User: How does an antibody grip a helical surface where hydrophobic patches lie among glutamates, a lysine and exposed backbone? The target is an HTH arsR-type domain-containing protein from Cyanobacteriota, and the binder is an antibody Fv.

Target: MQSISPTIISGFHALSDPLRITILELLREQELCVCELGEALGVTGSKLSFHLKTLKDAGLVRSRQEGRWIYYGLNLAQFVALEQYLSEYRRFSQILPARPCT

Starting design: VH: EVQLVQSGAEVKKPGSSVKVSCKASGYTFTTGALHWVRQAPGQGLEWIGEIWTLTGLPNYNQKFKDRATLTVDKSTSTAYMELSSLRSEDTAVYYCARFAERWKKDTYEAIWGQGTLVTVSS VL: DIQMTQSPSSVSASVGDRVTITCKASQGIGDELAWYQQKPGKSPKLLIYAAGKLASGVPSRFSDSGSGTDFTLTISSLQPEDFATYFCQQNYSDPETFGGGTKVEIK

Predicted complex (target, then binder):
């Protein structure tokens, strides 16, 4: 049994926010620069920066710089890791009944 | 062109609920957030919360989170604010709004609905 | 929460006067502040947002200055249509908050 990666906690924490989920939905099919995200979300630069950093530190997005533009995209490997964590709770084996408390 | 048109005034008894509608037109409804703000008579503005119309996910001012519910219907380009357990101090004009954001020189500007007076009295 | 403290609460002025309204944030908000004008029975109207950008159709007699915590709205030469209440708004942090308002009245 492997130890649980610390990024599992930060991954679920980062997903637990309405704006961050909306950011991820915008990134489903393409990379977007910060200004494109800001326009689509209607949020301030500092608010967007904070949430993008949270997503990046959790491994859910990657950034790359091209000239003076910073582009964000999904990091699908982290999504697989979160999915695998959740799927380990699903088993064919039955959950044993509890012993009666005395 | 770009408009937010709200439902009409309401008179409510204490303890009841009110649901205010906000119909958007003139822009792509799924862009940005719609905000809800209220103004009691002779008072300043108070932010209730926002909703991202793309996902339908709301974010509330902590003061209202137990009583306010924000929703959207993308098929009709309409947002809703419901406030439950009404009290006399909830008497206010309720606004929906898009706030201005400057990402480019030609970014959209703030648009406010006309306001909906909600009066809570016995 | 970020508190927005607006002063003065009212000012009496004549047409042609220079009017200055201040807004102070309880913590730094960069340049993420907007100014609104509101007339009785009407919804707020945007005047200025983000780094001093005038909203469409707003006369050049309106300007702002400041960053961080201290912000100022200036009306360089007051006109009859400028008698209204003015609010600042921060959109830096949730919950978004507004100043208490400044009523500009005819002297």
């Amino acid at each position: 049994m492997q130890s649980i990666s610390p990024t599992i906690i930060s991954g679920f924490h980062a997903l637990s926010d309405p704006l961050r989920i909306t950011i991820l939905e915008l990134l489903r099919e393409q990379e977007l620069c910060v200004c494109e995200l800001g326009e689509a979300l209607g949020v301030t630069g500092s608010k967007l920066s904070f949430h993008l950093k949270t997503l990046k530190d959790a491994g859910l997005v990657r950034s790359r710089q091209e000239g003076r533009w910073i582009y964000y995209g999904l990091n699908l490997a982290q999504f697989v890791a979160l999915e695998q964590y959740l799927s380990e709770y699903r088993r064919f084996s039955q959950i044993l009944p509890a012993r009666p408390c005395t | 062109e770009v408009q937010l048109v709200q439902s009409g005034a309401e008179v409510k008894k204490p303890g009841s609920s009110v649901k205010v509608s906000c119909k958007a037109s003139g822009y792509t409804f799924t862009t940005g957030a719609l905000h809800w703000v209220r103004q009691a008579p002779g008072q300043g503005l108070e932010w209730i919360g926002e909703i991202w119309t793309l996902t339908g996910l709301p974010n509330y001012n902590q003061k209202f989170k137990d009583r306010a519910t924000l929703t959207v219907d993308k098929s009709t380009s309409t947002a809703y604010m419901e406030l439950s357990s009404l009290r006399s101090e909830d008497t206010a004009v309720y606004y929906c709004a898009r706030f201005a954001e400057r990402w480019k020189k030609d970014t959209y500007e703030a648009i406010w609905g006309q306001g909906t007076l909600v009066t809570v009295s016995s | 929460d970020i508190q927005m403290t607006q002063s003065p609460s009212s000012v009496s002025a004549s047409v042609g006067d220079r009017v200055t309204i201040t807004c102070k944030a309880s913590q730094g908000i960069g340049d993420e502040l907007a100014w609104y004008q509101q007339k009785p029975g009407k919804s707020p109207k945007l005047l200025i947002y983000a780094a001093g950008k005038l909203a469409s159709g707003v006369p050049s007699r309106f300007s702002d200055s400041g960053s961080g915590t201290d912000f100022t709205l200036t009306i360089s030469s007051l006109q009859p249509e400028d008698f209204a209440t003015y609010f600042c708004q921060q959109n830096y942090s949730d919950p978004e908050t507004f100043g208490g308002g400044t009523k500009v009245e005819i002297k």

Reply: It needs both nonpolar and polar contacts. With each chain numbered sequentially, CDR-H2 covers the target helix from Pro18 to Leu26, heavy Trp103 lies between target Val34 and Leu48, and acidic light residues pair with target Lys47. Every structure and binding verdict here comes from computation rather than experiment.

User: Does mutating heavy Leu54 to Asn and light Asn91 to Ser hurt binding?

Reply: Yes, predicted binding falls sharply. Heavy Leu54 rests against target Thr22 and Leu26, while light Asn91 grazes target Thr44 and Lys47. Losing a hydrophobic contact may matter, but the variant cannot be placed reliably, so the cause is uncertain.

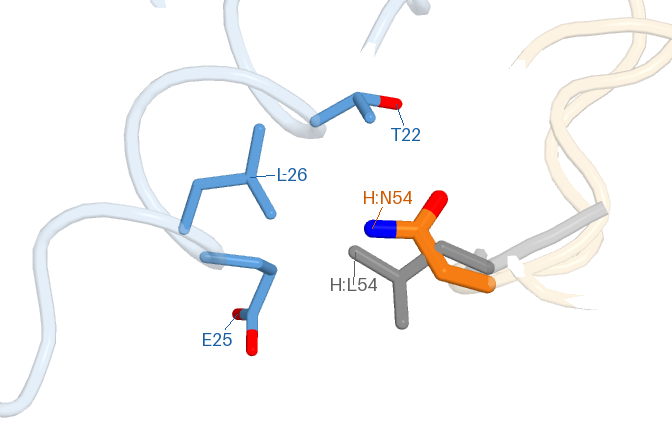
Heavy Leu54 to Asn, with the old side chain gray, the new one orange, and target Thr22, Glu25 and Leu26 blue. Each close-up shows one of several predicted models, with close polar atoms joined by dashes; some don't hold up in repeat predictions, and the text doesn't count them.

User: Explain whether light Glu32 to Asp gains or loses affinity compared with the starting design.

Reply: It gains predicted affinity and becomes the current lead. This CDR-L1 residue keeps its hydrogen bonds to target Thr44 and Ser46 but loses one to the Ser46 backbone. The shorter acid may fit more comfortably, though the contacts alone do not explain the gain.

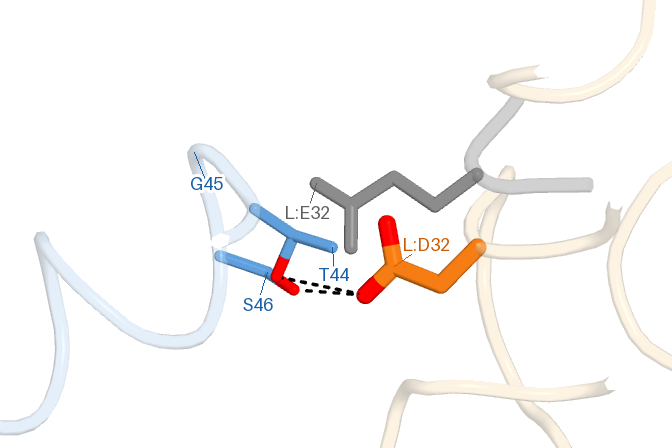
Light Glu32 to Asp beside target Thr44, Gly45 and Ser46.

User: Tell me whether heavy Leu57 to Ser with light Asp94 to Thr gains or loses affinity.

Reply: It loses much of its predicted affinity. The mutations remove a leucine covering target Pro18 and Ile21 and a charge paired with target Lys47. Either loss could be responsible, and no trustworthy bound structure emerges.

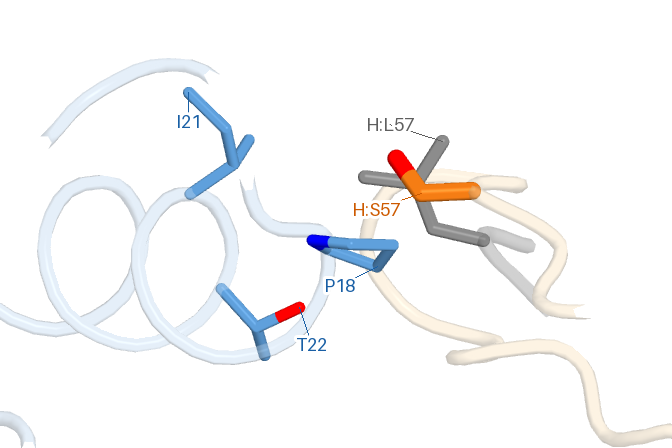
Heavy Leu57 to Ser near target Pro18, Ile21 and Thr22.

User: Does heavy Gly32 to Val with heavy Leu54 to Ile hurt binding?

Reply: Yes, modelled binding suffers badly. Heavy Gly32 in CDR-H1 bonds backbone to backbone with target Ala40, and heavy Leu54 touches target Leu26. Side chains branching near the backbone might crowd these sites, but the variant's placement is too uncertain to tell.

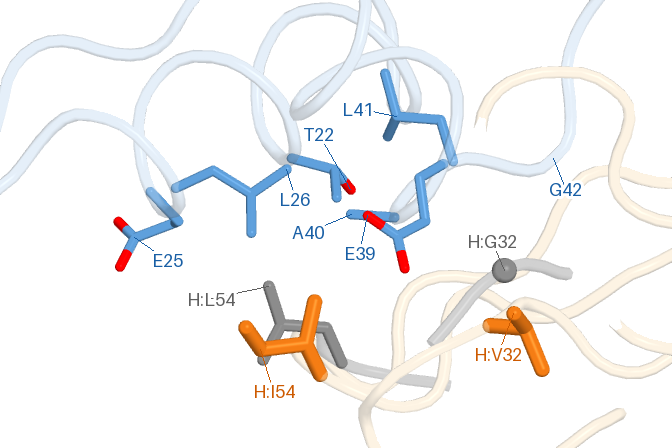
Heavy Gly32 to Val and Leu54 to Ile, with target residues including Leu26 and Ala40.

User: Explain whether heavy Leu54 to Val with heavy Thr55 to Ser gains or loses affinity against the current lead.

Reply: Neither; predicted affinity is about the same, so the lead stays. Valine still reaches target Leu26, and serine keeps the hydrogen bond to target Thr22 while losing contact with Glu25. Preserving a hydrophobe and a hydroxyl probably explains the tolerance.

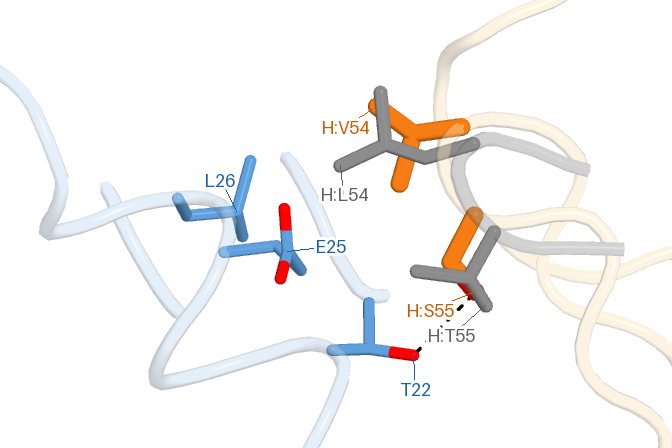
Heavy Leu54 to Val and Thr55 to Ser beside target Thr22, Glu25 and Leu26.

User: Tell me whether heavy Trp103 to Asn with light Asn91 to Tyr gains or loses affinity.

Reply: It gains computed affinity, and both mutations carry forward. In CDR-H3, tryptophan's broad packing gives way to a backbone hydrogen bond to target Glu39, while light Tyr91 only brushes target Lys47. Elsewhere, heavy Trp52 reaches target Val43, heavy Asn59 meets target Pro18, and heavy Glu101 bonds to the target Gly42 backbone. These may compensate, but other contacts disappear, and neither mutation can be credited alone.

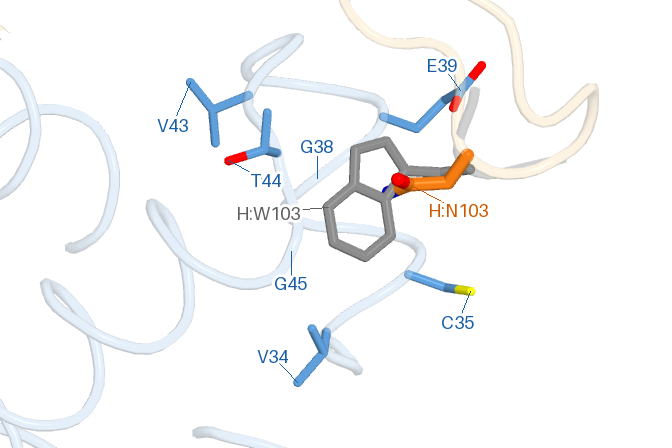
Heavy Trp103 to Asn among target residues including Val34, Cys35, Gly38 and Glu39.

User: Does heavy Trp52 to Leu hurt binding?

Reply: Yes, predicted binding weakens. This CDR-H2 tryptophan spans target Pro18, Leu19, Thr22, Leu41 and Val43, whereas leucine reaches only Pro18 and Leu19. The patch seems to need breadth as well as hydrophobicity.

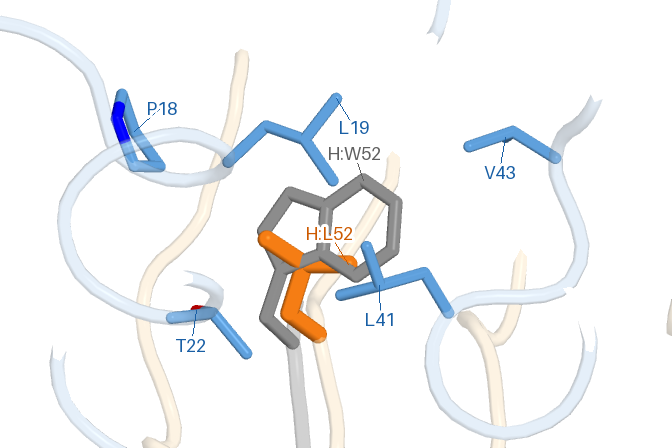
Heavy Trp52 to Leu with target Pro18, Leu19, Thr22, Leu41 and Val43.

User: Explain whether heavy Thr31 to Val with heavy Leu54 to Gln gains or loses affinity relative to the current lead.

Reply: It loses predicted affinity by a wide margin. Valine keeps threonine's contact with target Ala40. Glutamine still touches target Leu26, but both it and heavy Trp52 lose target Thr22. A polar amide may suit this patch poorly, though neither variant with an amide at heavy 54 isolates that effect.

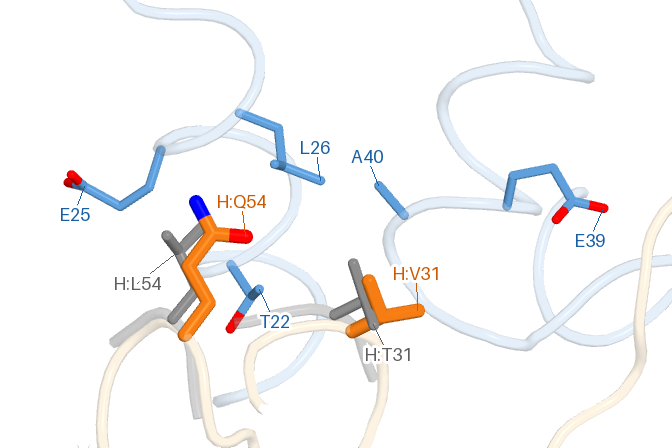
Heavy Thr31 to Val and Leu54 to Gln, with target residues including Thr22, Leu26 and Ala40.

User: Tell me whether heavy Arg102 to Ser with heavy Asn103 to Trp gains or loses affinity.

Reply: It gains modelled affinity and becomes the current lead. Serine gives up arginine's salt bridge to target Glu39. Tryptophan keeps the backbone bond to Glu39, covers target Val34, Cys35, Gly38, Glu39, Gly45 and Leu48, and bonds to the Val43 backbone. Light Tyr91 also settles against target Thr44. Glycines let a flat ring approach closely, so the added packing plausibly outweighs the lost charge pair, although the mutations' shares are unresolved.

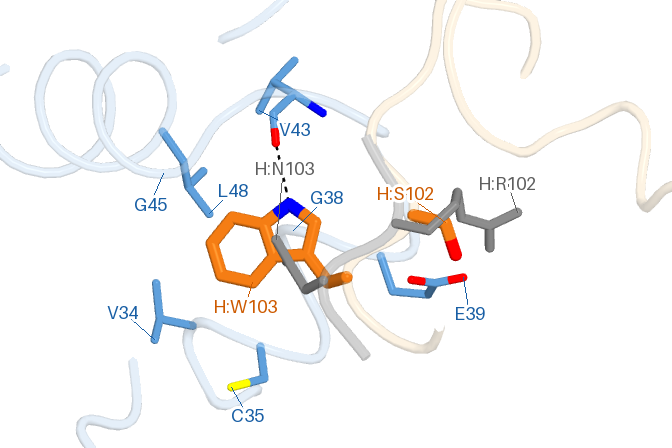
Heavy Arg102 to Ser and Asn103 to Trp, with target residues including Val34, Gly38, Glu39 and Leu48.

User: Does heavy Gly32 to Phe with heavy Phe99 to Tyr hurt binding?

Reply: Yes, it is predicted to hurt severely. Heavy Phe32 retains the backbone bond to target Ala40 and adds contact with Leu41 and Gly42, while heavy 99 still skims target Gly42. Heavy Trp103 loses its packing against target Glu39. Extra bulk may disturb the loops despite the added contacts.

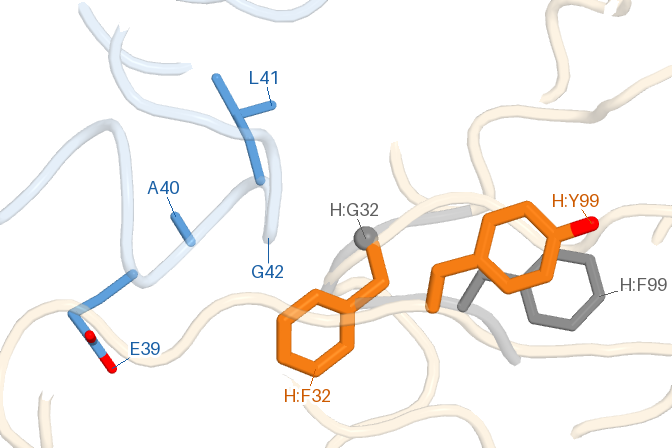
Heavy Gly32 to Phe and Phe99 to Tyr near target Glu39, Ala40, Leu41 and Gly42.

User: Explain whether heavy Phe99 to Pro with heavy Lys104 to Ala gains or loses affinity against the current lead.

Reply: It loses a great deal of predicted affinity. The binder shifts, and heavy 99 goes from grazing target Gly42 to resting on Ser46. Heavy 104 loses its backbone bond to target Glu39, and light Tyr91 leaves target Thr44. Proline restricts the backbone and may reshape CDR-H3, but alanine could also contribute.

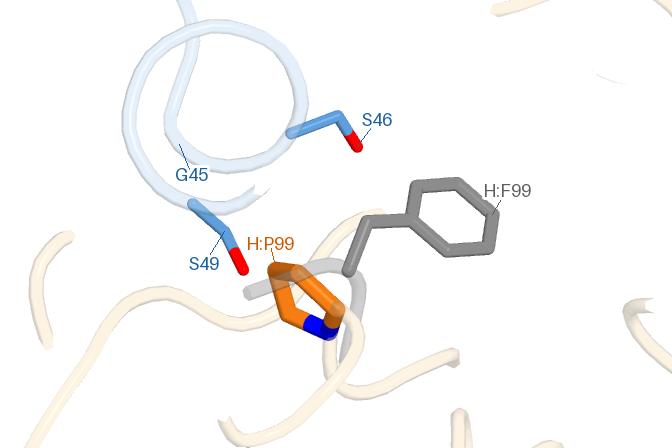
Heavy Phe99 to Pro near target Gly45, Ser46 and Ser49, with the old binder laid onto the new pose.

User: Tell me whether heavy Ser102 to Thr gains or loses affinity.

Reply: It loses computed affinity. Both residues make only marginal contact with target Glu39, so the contacts do not explain the cost of the added methyl group.

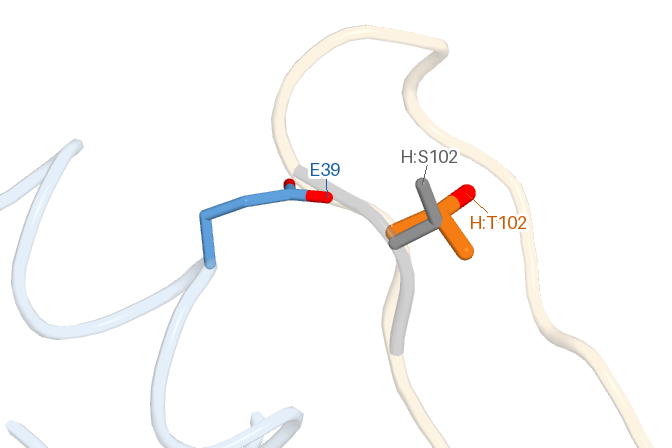
Heavy Ser102 to Thr beside target Glu39.

User: Does heavy Thr55 to Phe with heavy Trp103 to Asn hurt binding?

Reply: Yes, expected binding drops steeply. Phenylalanine still touches target Thr22 and Glu25 but lacks the hydroxyl that bonds to Thr22. Asparagine trades tryptophan's broad coverage for packing and a hydrogen bond at target Thr44, and heavy Gly32 loses its bond to target Ala40. Heavy Asn103 also appears in an improved variant, so the phenylalanine or the different surroundings may be responsible.

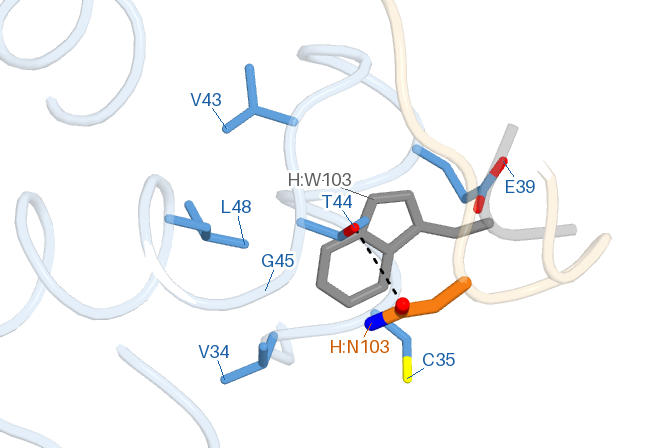
Heavy Trp103 to Asn among target residues including Val34, Glu39, Thr44 and Leu48.

User: Explain whether heavy Leu57 to Ile with light Tyr91 to Phe gains or loses affinity compared with the current lead.

Reply: It loses predicted affinity heavily. Isoleucine keeps the contacts with target Pro18 and Ile21, while light 91, without its hydroxyl, now hardly reaches target Thr44. These modest differences do not fully explain so large a loss.

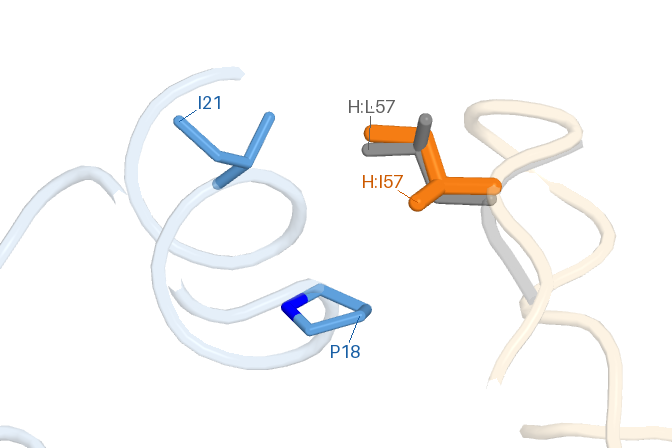
Heavy Leu57 to Ile beside target Pro18 and Ile21.

User: Tell me whether heavy Phe99 to Thr gains or loses affinity.

Reply: It loses affinity, and the predicted drop is large. Either residue just grazes target Gly42, yet heavy Trp103 stops packing against target Glu39, while heavy Ser102 gains a hydrogen bond to it. The phenyl ring may support CDR-H3 from within, which could also bear on the earlier losses involving heavy 99.

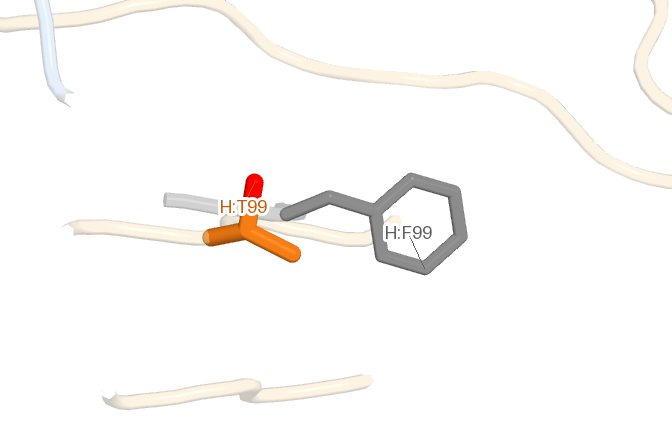
Heavy Phe99 to Thr, with no target residue close enough to be drawn.

User: Does heavy Thr55 to Tyr with heavy Ala100 to Ser hurt binding?

Reply: Yes, modelled binding is far weaker. In the current lead, heavy Thr55 bonds to target Thr22, and heavy Ala100 lightly touches target Gly42. Tyrosine may be too long to replace threonine's hydroxyl, but there is no dependable bound structure to check this against.

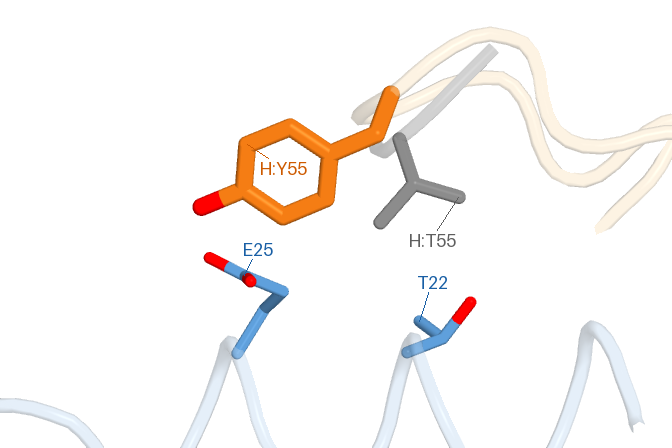
Heavy Thr55 to Tyr beside target Thr22 and Glu25.

User: Which design is best overall, and what does this target want from a binder?

Reply: The best carries light Glu32 to Asp, light Asn91 to Tyr and heavy Arg102 to Ser, with heavy Trp103 restored. Its predicted binding is far better than the start's.

Final design: VH: EVQLVQSGAEVKKPGSSVKVSCKASGYTFTTGALHWVRQAPGQGLEWIGEIWTLTGLPNYNQKFKDRATLTVDKSTSTAYMELSSLRSEDTAVYYCARFAESWKKDTYEAIWGQGTLVTVSS VL: DIQMTQSPSSVSASVGDRVTITCKASQGIGDDLAWYQQKPGKSPKLLIYAAGKLASGVPSRFSDSGSGTDFTLTISSLQPEDFATYFCQQYYSDPETFGGGTKVEIK

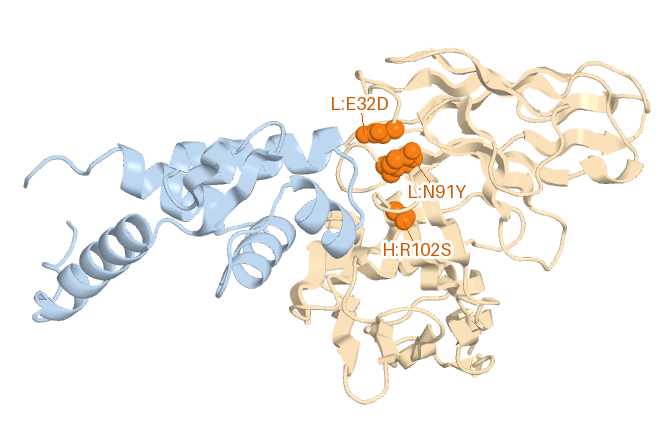
The whole final complex, with the target pale blue, the binder pale orange, and side chains that differ from the start as orange spheres.

The predictions favor broad aromatic surfaces on the hydrophobic patches: heavy Trp52 between target Pro18 and Val43, and heavy Trp103 over target Gly38 and Gly45, although asparagine is tolerated there in one setting. Along the target's Pro18 to Leu26 helix, they favor leucine or valine at heavy 54, a small hydroxyl residue at heavy 55, and leucine at heavy 57.

Among polar contacts, they favor backbone bonds from heavy Gly32, Glu101 and Lys104 to target Ala40, Gly42 and Glu39, respectively, and an acid at light 94 facing target Lys47. The best design also has the shorter acid at light 32, light Tyr91 against target Thr44, and serine at heavy 102.

Single mutations argue against shrinking heavy Trp52, putting threonine at heavy 102, or removing the ring of heavy Phe99, however little it touches the target. Paired mutations suggest, less firmly, avoiding bulk at heavy 32, amides at heavy 54 and aromatic rings at heavy 55.